A nanobody against a CBS domain containing protein from Aeromonas

Let us begin with a glutamine. It sat in a loop of our target, a CBS domain containing protein from Aeromonas, where the backbone of a nanobody binder hydrogen-bonded to it. Every structure and binding effect I describe was computed, and none was measured.

Here is the target: MLTVRHHMLHQFPLLEVDTPLSLALDALRQSGLGGLPVVNGGRQLIGFLSERDCLPTLLSASYHRDVRTRVGDLMSQEPLAVEGKESLLALAERMTASAPRLYPVVEGGIVIGVIGRRQVMDALHHLLKACQPTRD

And here is the starting binder: EVQLVESGGGLVKPGGSLRLSCAASGFTLSNRHMAWFRQAPGKEREFVSKIIGEGTIYYADSVKGRFTISRDNAKNSLYLQMNSLRAEDTAVYYCARLNNPNSPKGSIWGQGTLVTVSS

This is the structural model for those sequences.
């Protein structure tokens, strides 16, 4: 019940290494997420593209006006991921100020969701409310 | 175990050439973000060149036109051909596998190979 799988987001776009940067930016904006998983044809996690990773390229117009920039050119290739069966509380304890804001959730290397600080906070808030005594 | 081992450093006169090699083991280097950095005595480690993902290549302004980065996927090796060497190129040269193409954070580094450019 208190696992990553039960509190993760299930609907989000997936990126591939050959996805043009412009389409990836559209997907990021439309999803409202700060980053998206990058997968191969088997939905296996191979990377992660965050808005933070894209920002230097967007600021450096003189060096990156190339419409040929793709997700694979900007993605992190060793993304931190969490397992669906992992404890939500254990994940919450790792969410320091320097930790990623959003994690791909995997099962056997296959992306099944994403989970971030908002999802963790919402779950803990719900748990707290369930433990409060009733006022009758 | 992931390892990077640099070789090919040495003493060379100004205007000379040198080819550095970086042998990768424990992973396949193709499609990886790979880079060369260097560190002169008393200075911070600085970027030299990188090959990003599928093969996009970047150079620091100070080496552009003189240095050429390449990789040989069959030998699982990264190379840096250094031509028209100058005294200011004297440094320990490091091979790196970058996690993120725009940051050295989370990178795997080799031990370095010394290049000395001197009369």
């Amino acid at each position: 019940m208190l696992t990553v799988r039960h509190h993760m987001l299930h609907q989000f776009p997936l990126l591939e290494v050959d996805t043009p940067l412009s389409l990836a930016l559209d997907a990021l904006r439309q999803s409202g997420l700060g980053g998206l998983p990058v997968v191969n044809g088997g939905r296996q996690l191979i990377g992660f593209l965050s808005e933070r990773d894209c920002l230097p390229t967007l600021l450096s117009a003189s060096y990156h006006r190339d419409v040929r920039t793709r997700v694979g050119d900007l993605m992190s290739q060793e993304p931190l991921a969490v397992e669906g069966k992992e404890s939500l509380l254990a994940l919450a304890e790792r969410m320091t100020a320097s930790a990623p804001r959003l994690y791909p959730v995997v099962e056997g290397g296959i992306v099944i969701g994403v989970i971030g600080r908002r999802q963790v906070m919402d779950a803990l808030h719900h748990l707290l409310k369930a433990c409060q005594p009733t006022r009758d | 175990e992931v390892q990077l081992v640099e070789s090919g450093g040495g003493l060379v006169k100004p205007g000379g050439s040198l080819r550095l090699s970086c042998a990768a083991s424990g992973f396949t280097l193709s499609n990886r973000h790979m880079a060369w950095f260097r560190q002169a005595p008393g200075k911070e480690r600085e970027f030299v060149s990188k090959i990003i993902g599928e093969g996009t290549i970047y150079y620091a302004d100070s080496v552009k036109g003189r240095f050429t980065i390449s990789r040989d996927n069959a030998k699982n090796s990264l190379y840096l051909q250094m031509n028209s060497l100058r005294a200011e190129d004297t440094a320990v040269y490091y091979c790196a596998r970058l996690n993120n193409p725009n940051s050295p954070k989370g990178s795997i580094w080799g031990q370095g190979t010394l290049v000395t450019v001197s009369s």

Numbering runs sequentially along each chain, without an antibody scheme, which makes that glutamine Gln77. The binder's CDR1 and CDR3 loops met around it, while CDR2 lay against target Asp73. Each step made one or two substitutions in the running best.

The first step changed Ser103 to Arg in the binder's CDR3, where serine had no lasting contact with the target. The variant was predicted to be a better binder than the start, and it became the running best. Arginine formed a salt bridge with target Asp53, which apparently outweighed the nearby positive charge of target Arg52. Binder Asn100 also gained a hydrogen bond to the backbone of target Leu74.

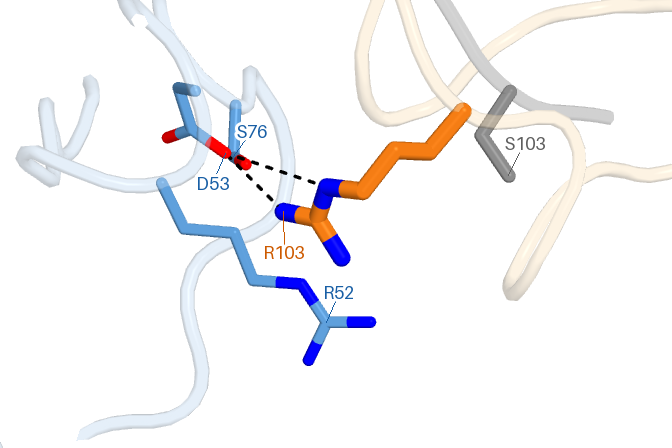
Ser103 to Arg, with the old side chain gray, the new one orange, and target Arg52, Asp53 and Ser76 blue. In every panel, a dashed line is a polar contact in that particular model; the discussion ignores those that don't recur across predictions.

Next came Ile52 to Asn in CDR2 and Asn102 to Lys in CDR3. The isoleucine had rested against target Asp73, and Asn102 had hydrogen-bonded to the backbone of target Asp53. Taking on both meant a predicted loss of binding. Asn52 and Lys102 found hydrogen bonds to the target's Asp73 backbone and Thr57, respectively, but those to the target's Asp53 and Leu74 backbones disappeared, perhaps a poor trade.

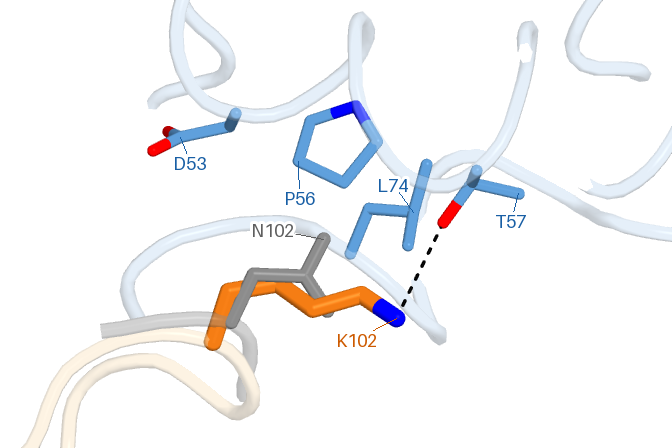
Asn102 to Lys, beside target Asp53, Pro56, Thr57 and Leu74.

In CDR1, Arg32 to Asn replaced a residue that formed a salt bridge with target Glu78. Afterward, the binder was expected to hold on far more loosely than the running best. It could not be placed reliably on the target. A short, neutral amide presumably could not stand in for the charge pair.

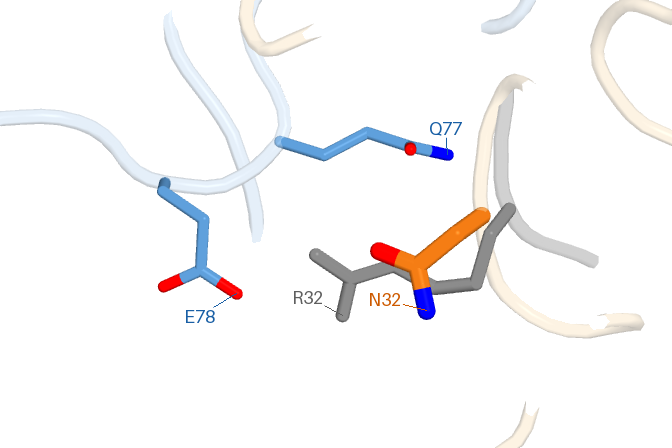
Arg32 to Asn, laid onto the earlier pose beside target Gln77 and Glu78.

Asn102 to Pro returned to the residue that bonded to the backbone of target Asp53. With proline, the modelled complex seemed far more loosely bound, and its arrangement was uncertain. Proline cannot donate a hydrogen bond and restricts the backbone, and either property might have disturbed CDR3.

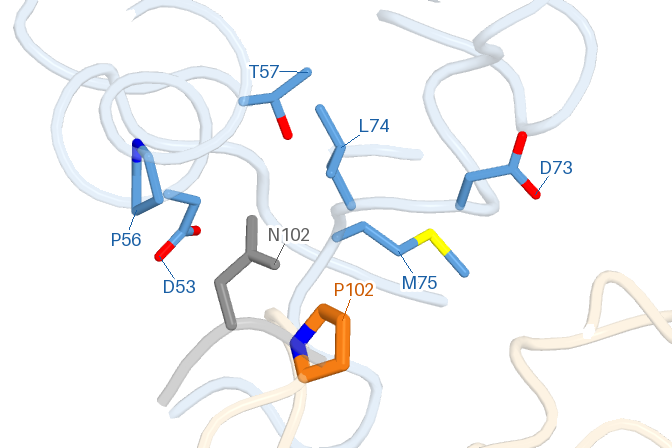
Asn102 to Pro, laid onto the earlier pose beside target Asp53, Pro56 and Thr57.

Another step paired Pro101 to Met with Asn102 to Ile. The proline had leaned on target Leu74, next to the asparagine's bond to target Asp53. Predicted binding was judged far worse. With no dependable structure, I can only suggest that the loop missed the proline's stiffness, the asparagine's polarity, or both.

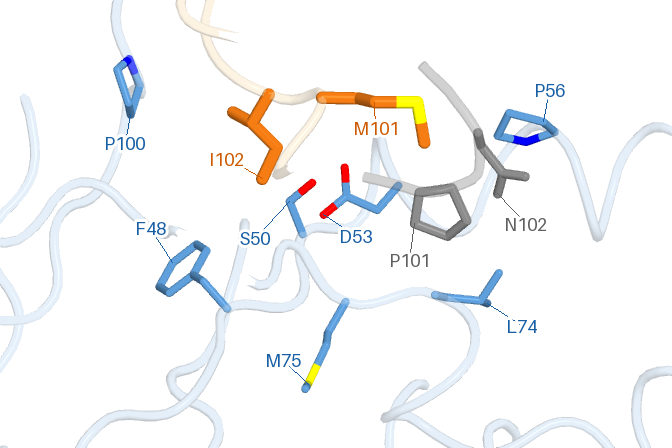
Pro101 to Met and Asn102 to Ile, overlaid on the earlier pose near target Asp53, Pro56 and Leu74.

Then came Arg32 to Gln with Asn100 to Ile. Arg32 had paired with target Glu78, while Asn100 had hydrogen-bonded to target Asp53, Ser76 and the Leu74 backbone. This variant was computed to be a much worse binder than the running best. No clear binding geometry emerged. Losing the arginine's charge might have been enough, so the isoleucine's share remained unknown.

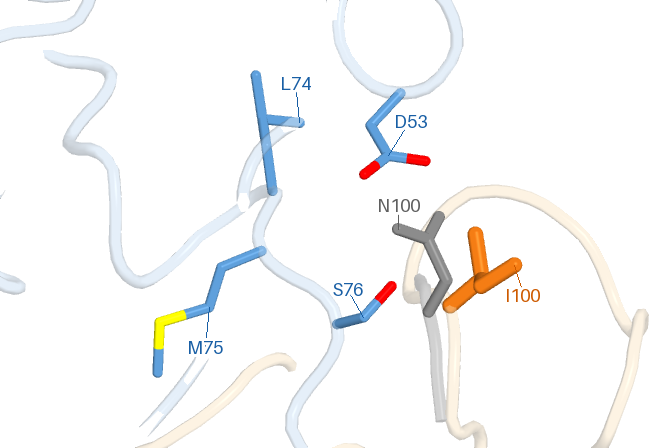
Asn100 to Ile, overlaid on the earlier pose near target Asp53, Leu74 and Ser76.

Asn31 to Thr and Arg32 to His altered neighbors in CDR1, which had supplied a backbone hydrogen bond to target Gln77 and the bridge to target Glu78. The predicted result was a large loss of binding, without a trustworthy placement. Histidine is shorter than arginine and mostly neutral, which again suggested the salt bridge, though threonine may have contributed.

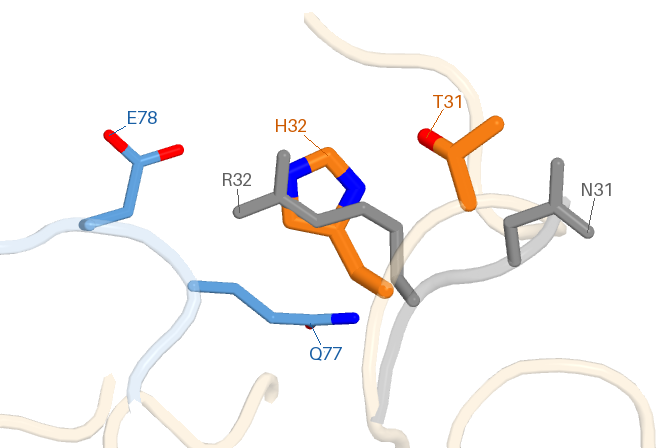
Asn31 to Thr and Arg32 to His, laid onto the earlier pose beside target Gln77 and Glu78.

The next step combined His33 to Leu in CDR1 with Asn99 to Ile in CDR3. His33 had hydrogen-bonded to target Gln77 and the Met75 backbone, and Asn99 to the backbone of target Gln77 and Glu78. After both substitutions, the binder's predicted hold was far looser, and its position was unresolved. Hydrocarbon side chains cannot hydrogen-bond, so they probably left this stretch of target backbone short of partners.

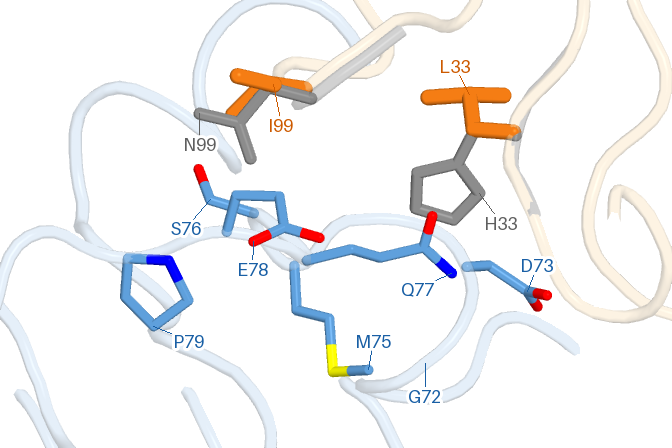
His33 to Leu and Asn99 to Ile, overlaid on the earlier pose near target Met75, Gln77 and Glu78.

Gly53 to Phe in CDR2 came with Lys105 to Glu in CDR3. The glycine had no regular partner, and the lysine only grazed target Ser98. With this pair, the modelled complex seemed far more tightly bound, and both were carried forward. Phe53 settled against target Val17 and Gly72, while binder Asn100 packed against target Asp53 and Ser76, and binder Asn102 bonded to target Thr57. Glu105 made no stable contact, so burial of the ring seemed the likelier cause, although this step did not separate the two.

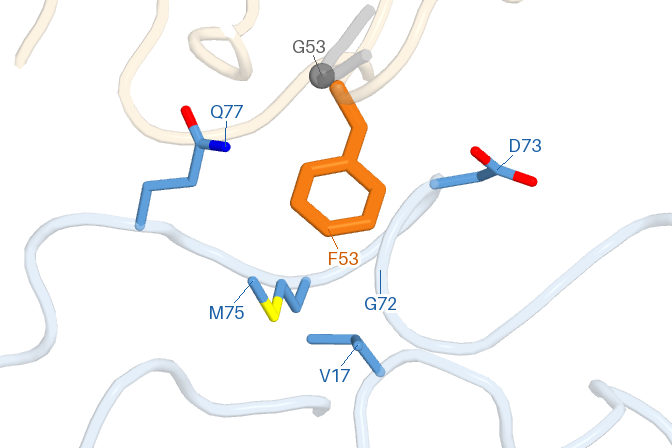
Gly53 to Phe, beside target Val17, Gly72 and Met75.

Phe53 to Arg then exchanged the ring lying on target Val17 and Gly72. Against the running best, computed binding was judged far worse. Arginine kept Gly72 but lost Val17, and binder Glu54 came near the like-charged target Asp73. A charged group probably suited this nonpolar patch poorly, and a new salt bridge from binder Glu105 to target Arg52 did not compensate.

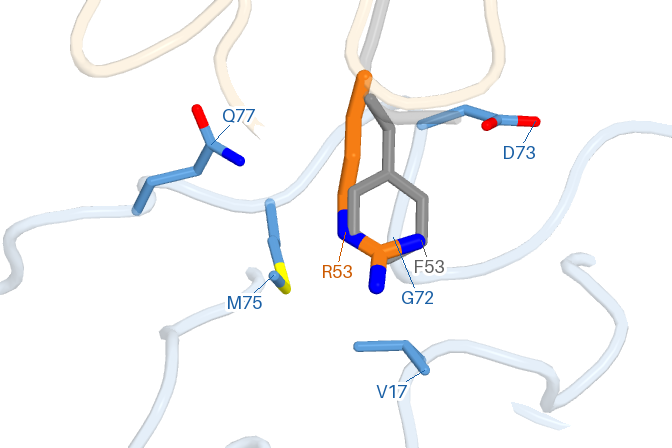
Phe53 to Arg, beside target Val17, Gly72 and Asp73.

Asn100 to Tyr changed the CDR3 residue bonded to target Asp53, Ser76 and Leu74. The variant was predicted to be a far worse binder. Tyrosine still pressed against Asp53 and Ser76, without the hydrogen bonds, but binder Asn102 lost target Asp53 and Pro56, and binder Arg103 lost target Ser76. Despite some new contacts elsewhere, the rigid ring seemed to have crowded its neighbors out of place.

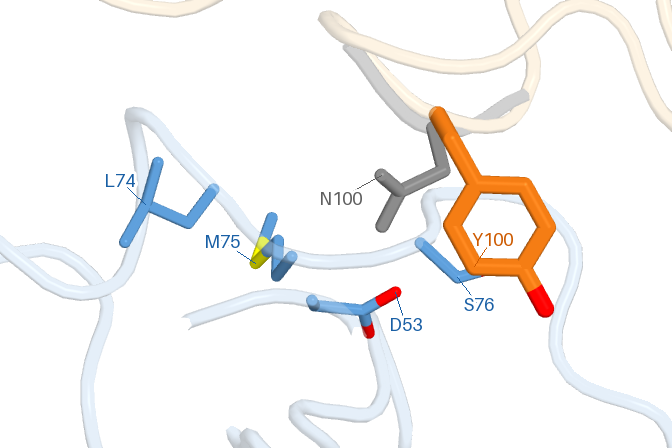
Asn100 to Tyr, beside target Asp53, Leu74 and Ser76.

Back in CDR2, Ile52 to Val accompanied Glu54 to Ser. The isoleucine had touched target Asp73, and the glutamate had no consistent contact. Adopting both brought a predicted improvement in binding, giving a new running best. Val52 kept the packing, and Ser54 hydrogen-bonded to Asp73 through backbone and side chain. Binder His33 also reached that aspartate, and binder Arg97 bridged to target Glu78. Replacing an acid with a small hydroxyl beside another acid plausibly helped, though valine may have too.

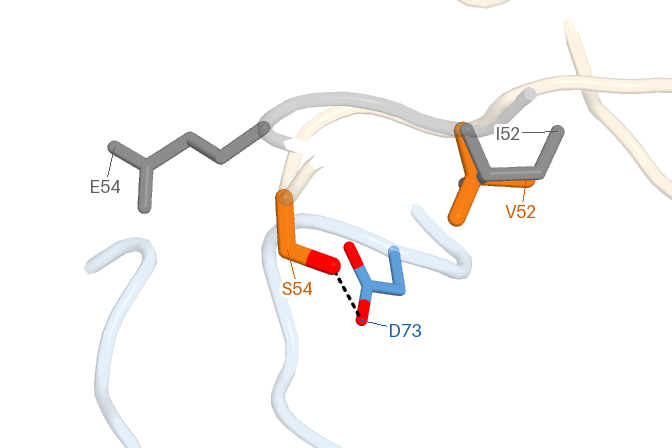
Ile52 to Val and Glu54 to Ser, beside target Asp73.

Phe53 to Gly restored the starting residue where the ring now covered target Val17, Gly72 and Met75. Afterward, the binder was expected to hold on more loosely. Glycine merely brushed Gly72. This single substitution isolated the ring's contribution, most likely the covering of nonpolar surface.

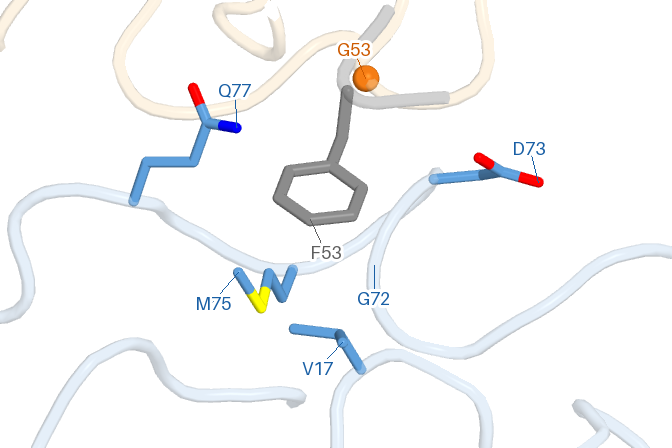
Phe53 to Gly, beside target Val17, Gly72 and Met75.

Phe53 to Tyr revisited that patch, together with Asn100 to Ser at the contact with target Asp53, Ser76 and Leu74. The modelled complex seemed about as tightly bound, and the running best stayed. Tyr53 lay on target Val17 and Gly72, Ser100 kept a hydrogen bond to target Asp53, and binder Glu105 paired with target Arg52. Each replacement apparently preserved enough, though opposing effects could have cancelled.

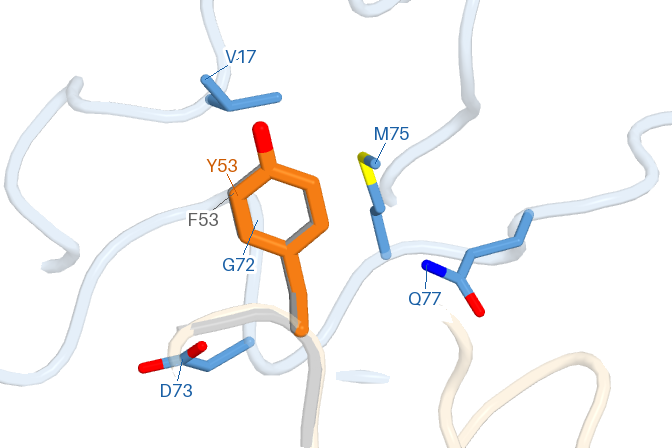
Phe53 to Tyr, beside target Val17, Gly72 and Met75.

Asn100 to Met changed the same hydrogen-bonding asparagine alone. Predicted binding was judged roughly equivalent, and asparagine was retained. Methionine nestled against target Asp53 and Ser76 without hydrogen bonds, while binder Asn99 picked up one to that serine. Fit therefore seemed to matter more than polarity here, with a flexible chain accommodated where tyrosine was not.

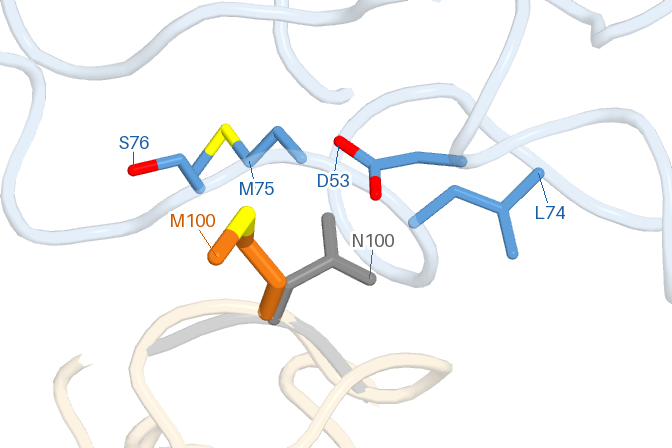
Asn100 to Met, beside target Asp53, Leu74 and Ser76.

Ser54 to Val and Thr56 to Asn followed in CDR2. The serine had hydrogen-bonded to target Asp73, which the threonine scarcely reached. This variant was computed to be a much worse binder. Val54 rested on target Gly72 and Asp73, and Asn56 bonded to that aspartate, but binder His33 lost touch with it and binder Phe53 left target Gly72. Branched valine may have both removed useful bonds and displaced its neighbors, though it was never tried alone.

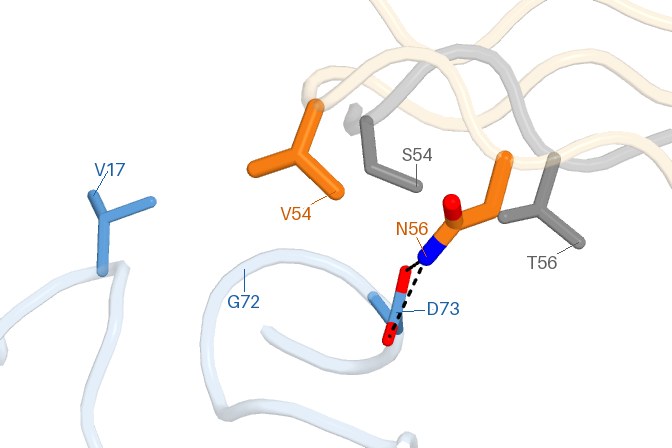
Ser54 to Val and Thr56 to Asn, beside target Val17, Gly72 and Asp73.

Phe53 to Pro came with Asn102 to Ile, changing the ring on the target's Val17 patch and the amide that engaged target Asp53, Pro56 and Thr57. The predicted result was a large loss of binding. Proline only skimmed target Gly72 and Gln77, isoleucine kept just target Pro56, and binder Asn100 lost contacts too. Both loops had probably been weakened.

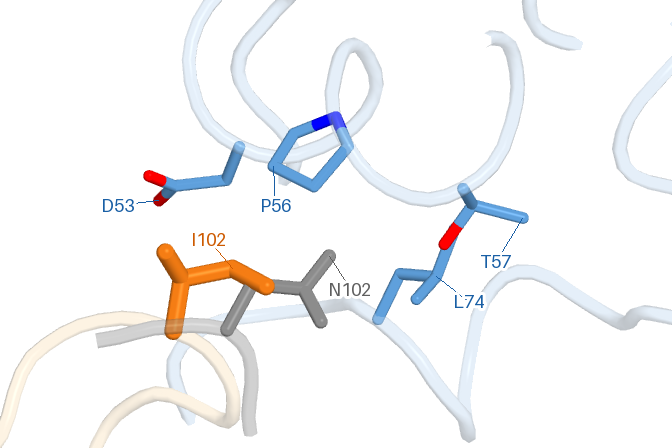
Asn102 to Ile, beside target Asp53, Pro56 and Thr57.

Val52 to Phe enlarged the side chain resting on target Asp73. Afterward, the binder was predicted to hold on far more loosely, and no convincing arrangement emerged. A space that accepted isoleucine and valine was perhaps too small for a ring.

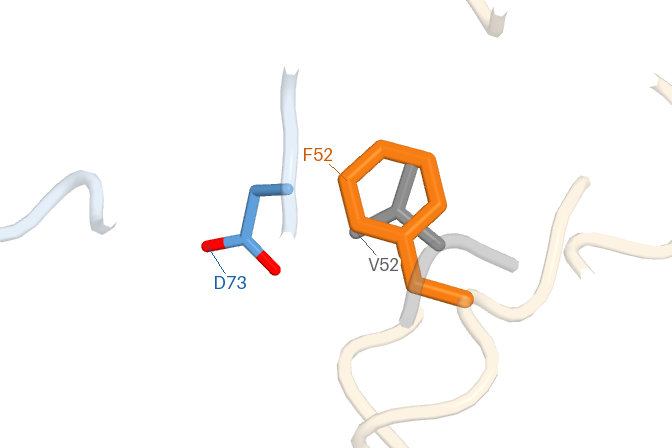
Val52 to Phe, beside target Asp73.

The overall best thus carried Ile52 to Val, Gly53 to Phe, Glu54 to Ser, Ser103 to Arg and Lys105 to Glu. Its predicted binding was far better than the start's, with a confidently modelled interface.

Here is its sequence: EVQLVESGGGLVKPGGSLRLSCAASGFTLSNRHMAWFRQAPGKEREFVSKIVFSGTIYYADSVKGRFTISRDNAKNSLYLQMNSLRAEDTAVYYCARLNNPNRPEGSIWGQGTLVTVSS

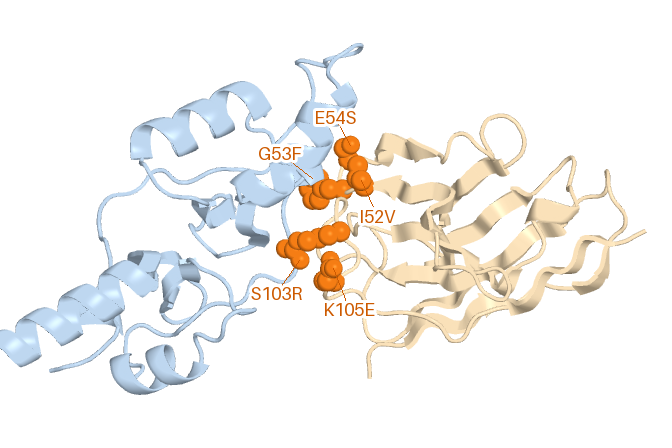
The whole final complex, with the target pale blue, the binder pale orange, and side chains that differ from the start as orange spheres.

So what did this target want? The predictions favored binder arginines at 32 and 103, facing target Glu78 and Asp53, and polar His33 and Asn99, tested only together, along the backbone around target Gln77. In CDR2 they favored an aromatic ring at 53 over target Val17 and Gly72, flanked by a compact aliphatic residue at 52 and a small hydrogen-bond donor at 54 against target Asp73. In CDR3 they favored keeping Pro101 on target Leu74 and Asn102 by target Asp53 and Thr57, while position 100 accepted asparagine, methionine or, in a paired substitution, serine. They argued against removing the binder's charge at 32, putting rings at 52 or 100, placing arginine or glycine at 53, and introducing proline at 102.